The binder, a 65-residue minibinder, covered a mixed surface on an N-acetyltransferase domain-containing protein, where aromatic and aliphatic side chains from loops, strands and helices lay among polar and charged ones. All structures here were computed, and every effect on binding is a prediction that has not been tested experimentally.

Target sequence: MNLTYEISPDEKIECLRDTCNELMTFQKSKAFITPELFDNMNFDTRLIPSVKKALHNYTVIVKDGEQIVGYVYSNISPKETYSNEFATFFDLSSVNRMNVGCLSQFYIKEEYRQYGVGSTLFKLSMEWLKQFEDVEDYFIFVSNGNAAALEFYKRKGFTFSHEILDGFISVLRNK

Starting binder: MKFKIKGLKGLSRAFIREYVYYVFFEALSDEDIEELIEDYEKTGDVEKLMEKAIELSEEKLRRRR

Co-folded model of the target and the binder:
């Protein structure tokens, strides 16, 4: 086993197509509330649009030799990206800054989850998000049924904010 | 891209609105989504809604990227 961590430039994200689609399949397999909603969420509908819309992107890929075995994608976006008069994905009532951070996608192949990969990817993402001194609020979407992810983020200091789509997704925030 | 509709039938109109936003808010503008939702509210046709949303999203991805 030869684990390496790489920062991927925005223009070279195509290599994550299969891994991103595997993340969505994993989330569907764990969900007990409307799992079919993941069928329209994939690399083309979620990751590519996020990378093209966000103000700043940070993608770290973990490989075992040449094989991609996980990644984290985080971004900085205007706060209005996540809430408007029709939808509230992040409760902005206590957000005083113009921009927010999102740890948007985070996946590790099951066979690689006992080697500290998750803590390393999370640490790298948080270090990057904290470089933006004008951003104080970070959030995470956690799909229903993923108790391990929820427990992991809570140990890292994130707290439950609210649910969206009748409990399909839980939203966590850093404060 | 092939549209998948199973699992969306029988959901409330408010739920469908929130779901369309959750999937497409990064690819489509608020105005695009509201036009799609306005048409959906007149017809009740969730299949047409999702087909139009996916088609428009793909078009915007090609033009901007």
């Amino acid at each position: 086993m030869n684990l390496t961590y790489e920062i991927s430039p925005d223009e070279k994200i195509e290599c994550l197509r299969d891994t991103c689609n595997e993340l969505m399949t994993f989330q569907k397999s764990k969900a007990f509330i409307t799992p079919e909603l993941f069928d329209n969420m994939n690399f083309d509908t979620r990751l590519i649009p996020s990378v093209k819309k966000a103000l700043h992107n940070y993608t770290v890929i973990v490989k075992d030799g040449e094989q991609i075995v996980g990644y984290v994608y985080s971004n900085i976006s205007p706060k209005e990206t996540y809430s408007n008069e029709f939808a509230t994905f992040f409760d902005l009532s206590s957000v005083n800054r113009m921009n927010v951070g999102c740890l948007s996608q985070f996946y590790i192949k099951e066979e690689y989850r006992q080697y500290g990969v998750g803590s390393t990817l999370f640490k790298l993402s948080m270090e990057w998000l904290k470089q933006f001194e004008d951003v104080e609020d970070y959030f995470i979407f956690v799909s229903n049924g993923n108790a391990a992810a929820l427990e992991f983020y809570k140990r890292k200091g994130f707290t439950f904010s609210h649910e969206i789509l009748d409990g399909f997704i839980s939203v966590l925030r850093n404060k | 891209m092939k549209f998948k509709i199973k699992g969306l039938k029988g959901l409330s109109r408010a739920f469908i609105r929130e779901y369309v936003y959750y999937v497409f808010f990064e690819a489509l503008s608020d105005e695009d989504i509201e036009e799609l939702i306005e048409d959906y509210e007149k017809t009740g046709d969730v299949e047409k809604l999702m087909e139009k949303a996916i088609e428009l999203s793909e078009e915007k991805l090609r033009r901007r990227r």

The binder's first helix supplied most of the starting interface, with help from the N-terminal loop and the other two helices. Each trial mutated the current lead, meaning the best design up to that point.

When p.Phe25Ile was introduced into the starting design, predicted binding weakened. In the first helix, isoleucine still met target Thr81, Tyr82 and Phe89, but binder Glu26 lost target Lys53, and binder Asp30 lost its hydrogen bond to target Asn84. A flat ring may fit this aromatic patch better than a branched chain.

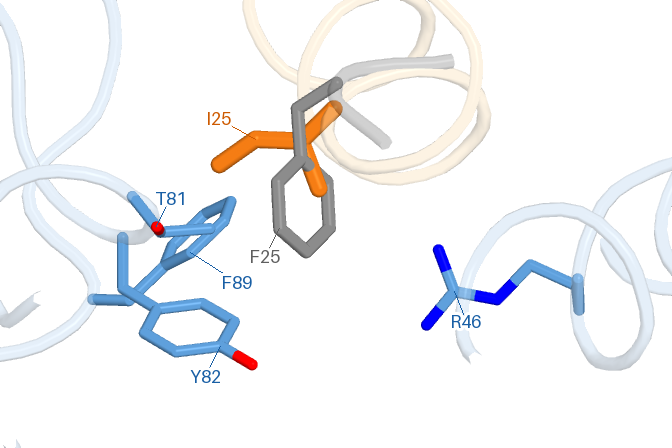
Close-up of p.Phe25Ile near target Thr81, Tyr82 and Phe89, with the old side chain gray, the new one orange and target residues blue. Each close-up shows one of several predicted models, with close polar atoms joined by dashes; a bond that most other predictions lack is treated as absent in the text.

Comparing p.Leu61Tyr with the current lead gave the lead the predicted advantage. This third-helix leucine had rested on target Ile48 and Pro49; tyrosine kept Ile48 but exchanged Pro49 for Lys52. The ring was perhaps too bulky to settle against the proline.

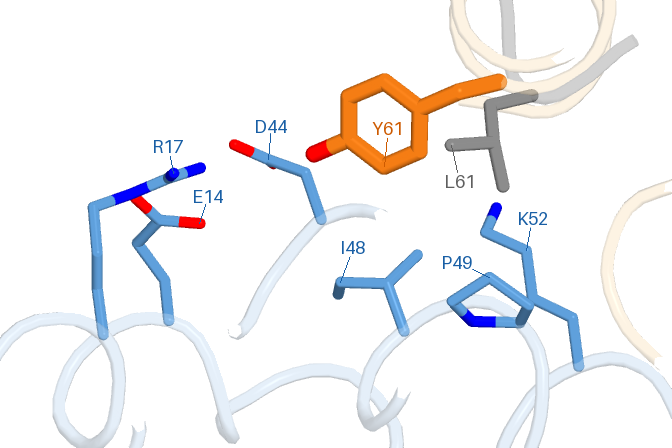
The p.Leu61Tyr site with target Ile48, Pro49 and Lys52.

For the p.Glu26Trp variant, modelled binding strength grew. The first-helix glutamate had touched target Pro49, Ser50 and Lys53, hydrogen-bonding to Ser50. Tryptophan gave up that bond but kept those neighbors and also reached Ala54, Asn75, Ser77, Thr81 and Tyr82. The broad indole apparently filled space that glutamate left open, and it was carried forward.

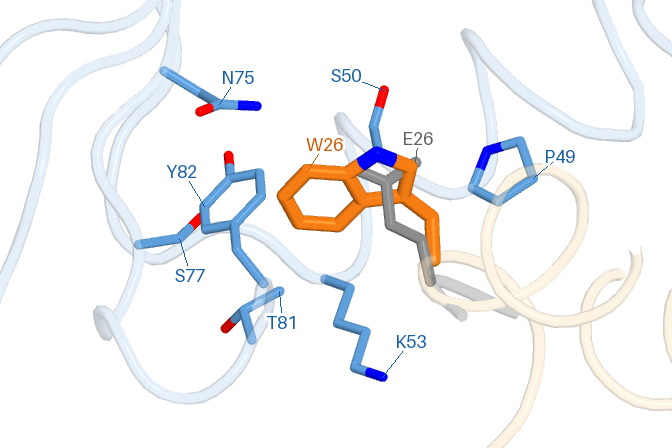
The p.Glu26Trp site among target Pro49, Ser50, Lys53, Asn75, Ser77, Thr81 and Tyr82.

The combination p.Lys4His/p.Tyr22Phe/p.Asp30Ala/p.Leu61Val strengthened predicted binding. Binder His4, in the N-terminal loop, added a backbone hydrogen bond to target Asn40. Binder Phe22 stayed among hydrophobic target Met41, Phe89, Ile164, Leu165 and Ile169, while Ala30, in the second helix, settled on target Phe86. Binder Val61 traded target Asp44 and Ile48 for Lys52, keeping Pro49, whose backbone now bonded to binder Arg64. No single mutation could be credited, and all four entered the current lead.

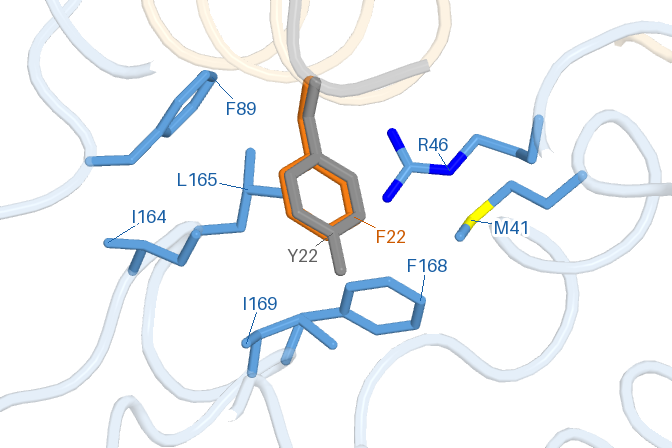
The p.Tyr22Phe site with target Met41, Arg46, Phe89, Ile164, Leu165 and Ile169.

When p.Met50Glu was introduced, computed binding weakened. The third-helix methionine had lain against target Asn40. Glutamate hydrogen-bonded to it instead, while binder His4 lost its hold on target Asp39 and Asn40. The new bond probably did not repay those losses and the cost of desolvating a charge.

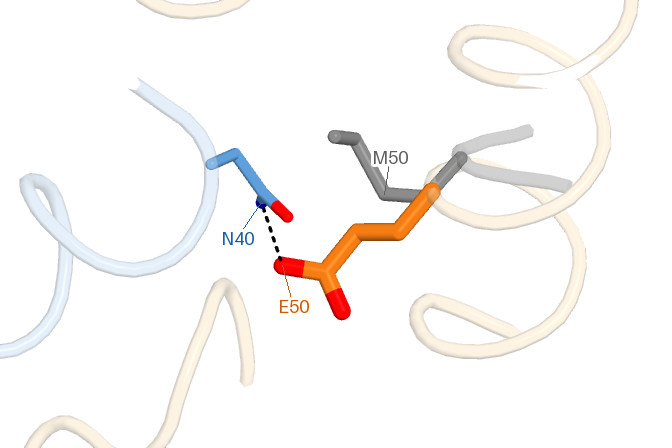
The p.Met50Glu site beside target Asn40.

Between p.Leu28Asp/p.Glu34Asp and the current lead, the predicted advantage went to the lead by a wide margin. Binder loop residue 28 only grazed target Lys53 in either form, and the shorter Asp34, in the second helix, drew back from target Phe86. Binder Phe25 also lost target Thr81, and Trp26 lost target Pro49 and Ser50, suggesting that the end of the first helix had shifted.

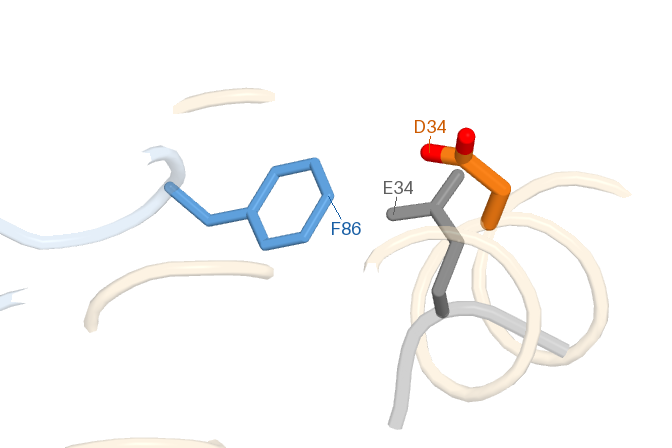
The p.Glu34Asp half of the pair, with target Phe86.

For the p.Arg17Trp variant, expected binding strength shrank. Either side chain reached from the first helix to target Phe86, so the indole found no new partner. Binder His4 and Phe25 lost backbone hydrogen bonds to target Asn40 and Lys53, respectively, which may have outweighed a new bond from binder Tyr21 to target Thr81.

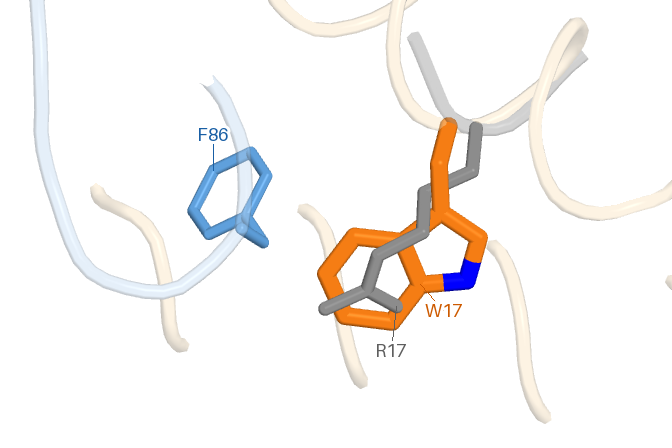
The p.Arg17Trp site beside target Phe86.

The pair p.Ala14Arg/p.Glu34Arg left predicted binding about the same. Binder Arg14 formed a salt bridge from the first helix to target Asp166, where alanine had made no steady contact, and Arg34 formed one with target Glu85 while keeping Phe86. Binder Glu18, however, lost its bond to the backbone of target Leu165. Salt bridges often gain little in competition with water, which may explain the tie. Neither mutation was kept.

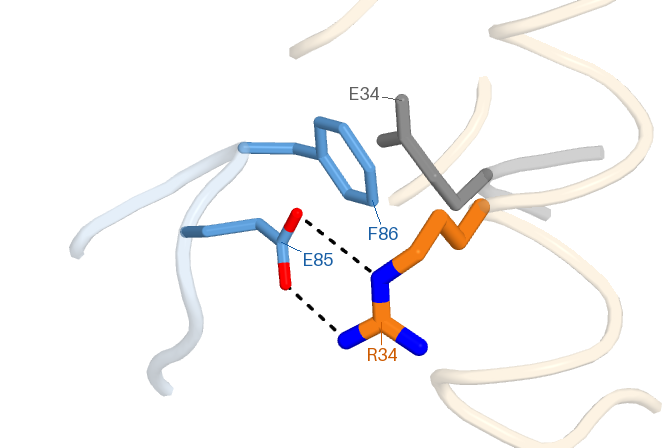
The p.Glu34Arg site with target Glu85 and Phe86.

When p.Tyr19Gln/p.Tyr21Ser/p.Ala30Asp/p.Val61Arg was introduced, modelled binding weakened. In the binder's first helix, Gln19 lacked tyrosine's hydrogen bonds to target Leu37 and Asn40, and Ser21 scarcely reached the target loop around Phe86. Binder Asp30 left that phenylalanine too. Binder Arg61 exchanged target Pro49 and Lys52 for a salt bridge with Asp44, but approached the like charge of target Arg17. Any of these changes could have contributed.

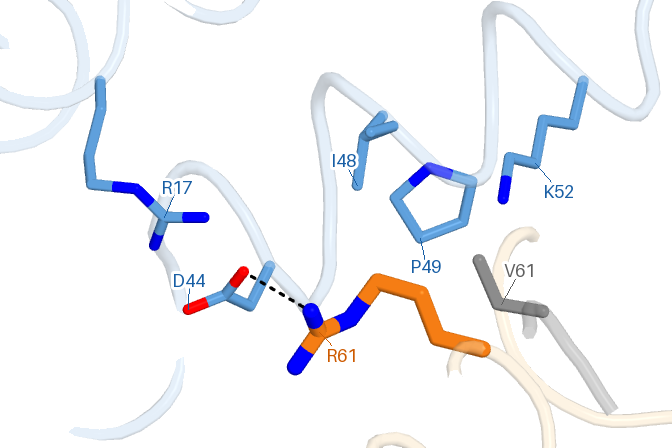
The p.Val61Arg site with target Arg17, Asp44, Pro49 and Lys52.

Set against p.Val61Ala, the current lead held the predicted advantage. Alanine lost valine's contacts with target Pro49 and Lys52, and binder Arg64 let go of target Pro49 and Lys53. Together with the tyrosine result, this suggested that position 61 suited a medium-sized aliphatic side chain.

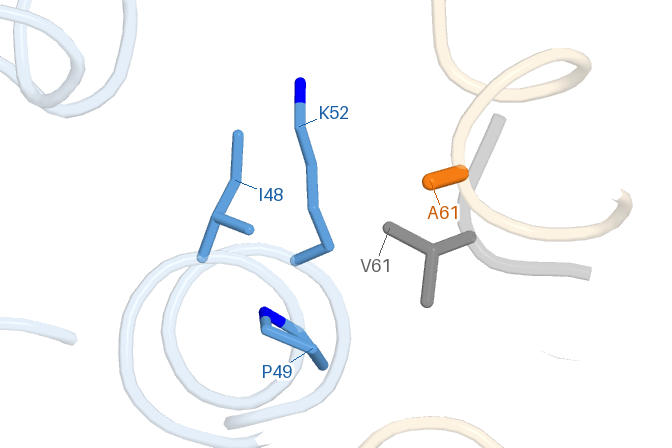
The p.Val61Ala site with target Ile48, Pro49 and Lys52.

For the p.Gly7His/p.Leu11Met/p.Tyr21Met/p.Trp26Thr variant, computed binding strength shrank sharply. In the binder's N-terminal loop, His7 gained target Glu36 and Leu37 while residue 11 stayed marginal, and binder Met21 spread along the target between Tyr82 and Phe89. Binder Thr26, though, retained only target Pro49 and Ser50 from tryptophan's wide footprint. Losing the indole was the likeliest cause, although this trial did not isolate it.

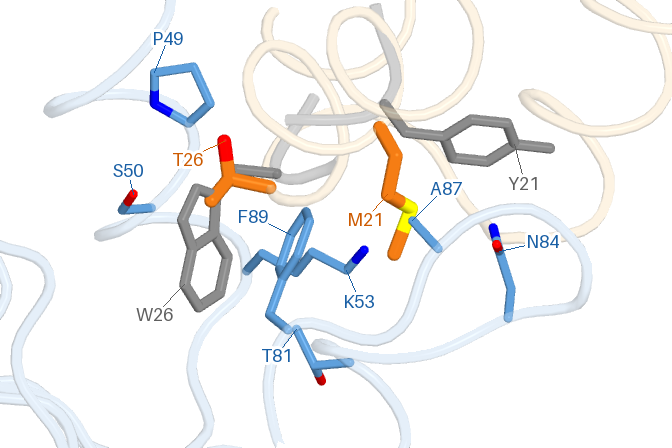
The p.Trp26Thr and p.Tyr21Met sites with target Pro49, Ser50, Lys53, Thr81, Asn84 and Phe89.

On its own, p.Glu34Asp left predicted binding essentially unchanged and was not kept. Aspartate again withdrew from target Phe86, so that contact seemed dispensable. The large loss with p.Leu28Asp/p.Glu34Asp therefore pointed to p.Leu28Asp, alone or in combination, perhaps because leucine supported the binder's own fold.

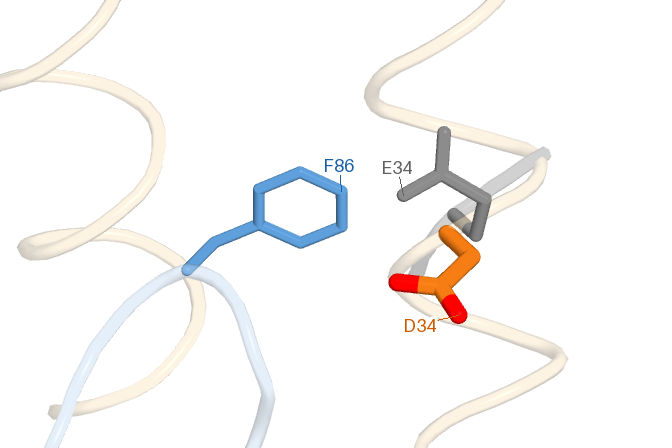
The lone p.Glu34Asp mutation beside target Phe86.

When p.Val23Ala was introduced, expected binding weakened. This first-helix valine had leaned on target Met41, which alanine only brushed. Binder His4 and Glu18 also lost their respective hydrogen bonds to target Asn40 and Leu165, so valine's bulk may have helped seat the helix.

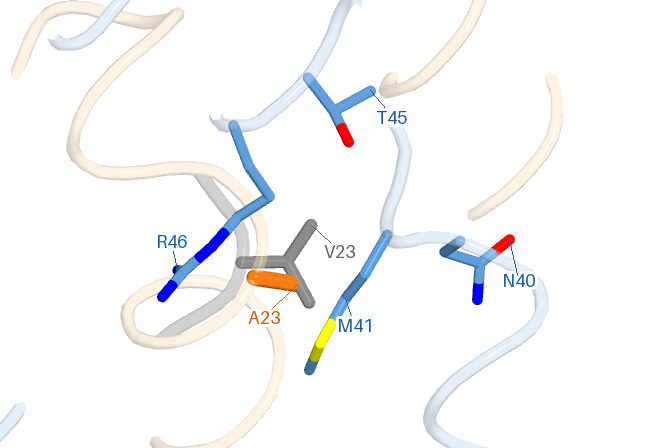
The p.Val23Ala site with target Asn40, Met41, Thr45 and Arg46.

Comparing p.Tyr21His/p.Arg64Met with the current lead gave the variant the predicted advantage. Binder His21 kept target Phe86 and Ala87 and exchanged Asn84 for Phe89, while binder Tyr19 gained target Leu165. In the third helix, Met64 kept target Lys52 but lost arginine's contacts with Pro49 and Lys53. A compact ring may suit the space near the phenylalanines, but the contacts did not clearly explain the gain or assign it to either mutation. Both were carried forward.

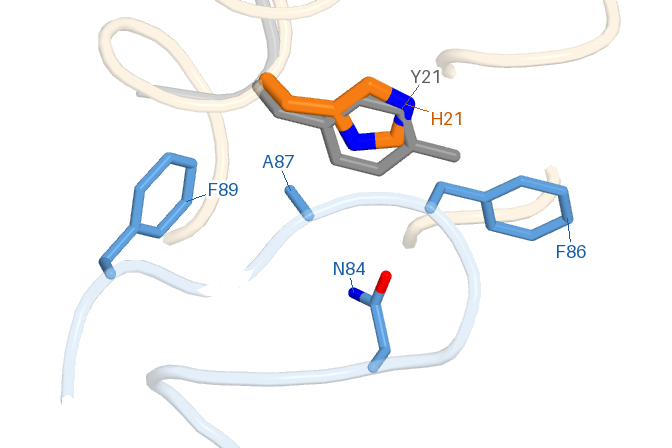
The p.Tyr21His site with target Asn84, Phe86, Ala87 and Phe89.

For the p.Leu8Phe/p.Leu11Asn/p.Ala27Ser/p.Arg65Tyr variant, modelled binding strength shrank. Binder loop residues 8 and 11 made little target contact before or after, Ser27 loosened alanine's contact with target Pro49, and the terminal Tyr65 settled against target Lys52. Binder His4, Tyr19 and His21 lost target Asp39, Leu165 and Phe86, respectively, so the cost may have been spread across the interface.

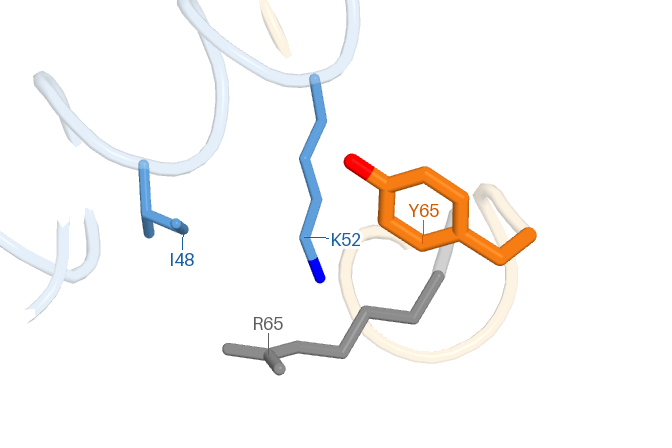
The p.Arg65Tyr site with target Ile48 and Lys52.

The combination p.Phe15Thr/p.Tyr19Trp/p.Met64Glu/p.Arg65Thr greatly weakened predicted binding. In the first helix, Phe15 had covered target Leu37, Leu165 and Asp166, whereas threonine only skimmed Asp166. Binder Trp19 still touched target Leu37 but lost tyrosine's hydrogen bonds, and Glu64 and Thr65 hardly engaged target Lys52. Those bonds had also vanished with Gln19, hinting that they mattered, though other mutations were present both times.

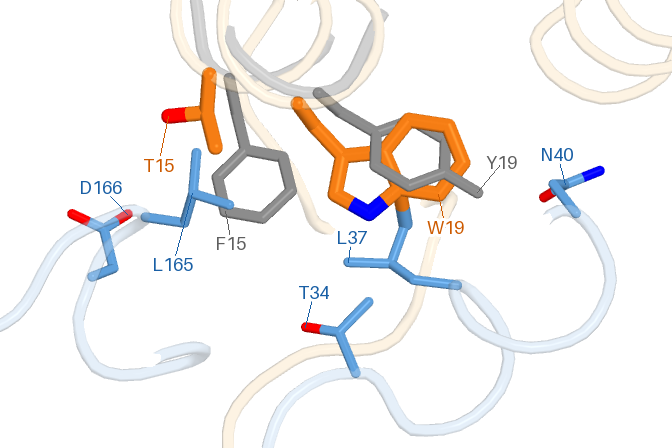
The p.Tyr19Trp and p.Phe15Thr sites with target Leu37, Asn40, Leu165 and Asp166.

When p.Phe15Gln was introduced, computed binding improved. Glutamine gave up the ring's packing against target Leu37, Leu165 and Asp166 and hydrogen-bonded to Asp166 instead. That carboxylate apparently preferred a donor long enough to reach it, which threonine had not been. The mutation was kept.

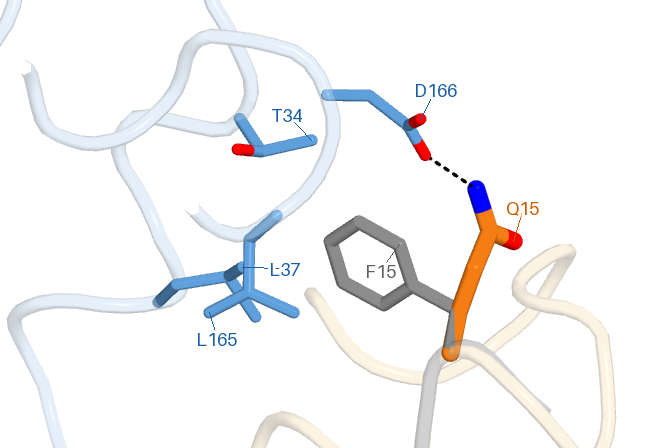
The p.Phe15Gln site with target Leu37, Leu165 and Asp166.

The best design overall thus carried p.Lys4His/p.Phe15Gln/p.Tyr21His/p.Tyr22Phe/p.Glu26Trp/p.Asp30Ala/p.Leu61Val/p.Arg64Met. It was predicted to bind far better than the starting design, through a confidently modelled interface.

Final binder: MKFHIKGLKGLSRAQIREYVHFVFFWALSAEDIEELIEDYEKTGDVEKLMEKAIELSEEKVRRMR

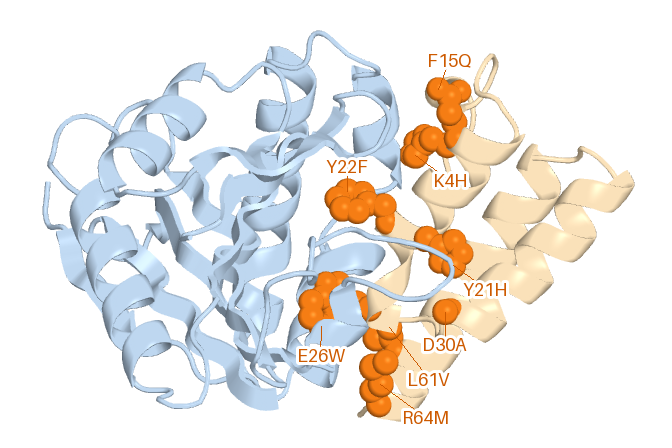
The final complex, with the target pale blue, the binder pale orange and side chains that differ from the start as orange spheres.

The predictions favored a binder whose first helix presented aromatic side chains: tryptophan at 26 spanning target Pro49 to Tyr82, phenylalanine at 25 against target Tyr82 and Phe89, and a ring at 22 near target Met41 and Ile169. They also favored well-placed hydrogen bonds, from glutamine at 15 to target Asp166 and probably from tyrosine at 19 to target Leu37 and Asn40, with valine-sized support at binder positions 23 and 61. Binder His21 and Met64 were supported only as a pair, and His4, Phe22 and Ala30 only within a group. Added salt bridges brought no evident predicted gain. The models argued against trimming binder positions 23 or 61 to alanine, placing large aromatics at 17 or 61, and introducing an acid at 50 or, most likely, at 28.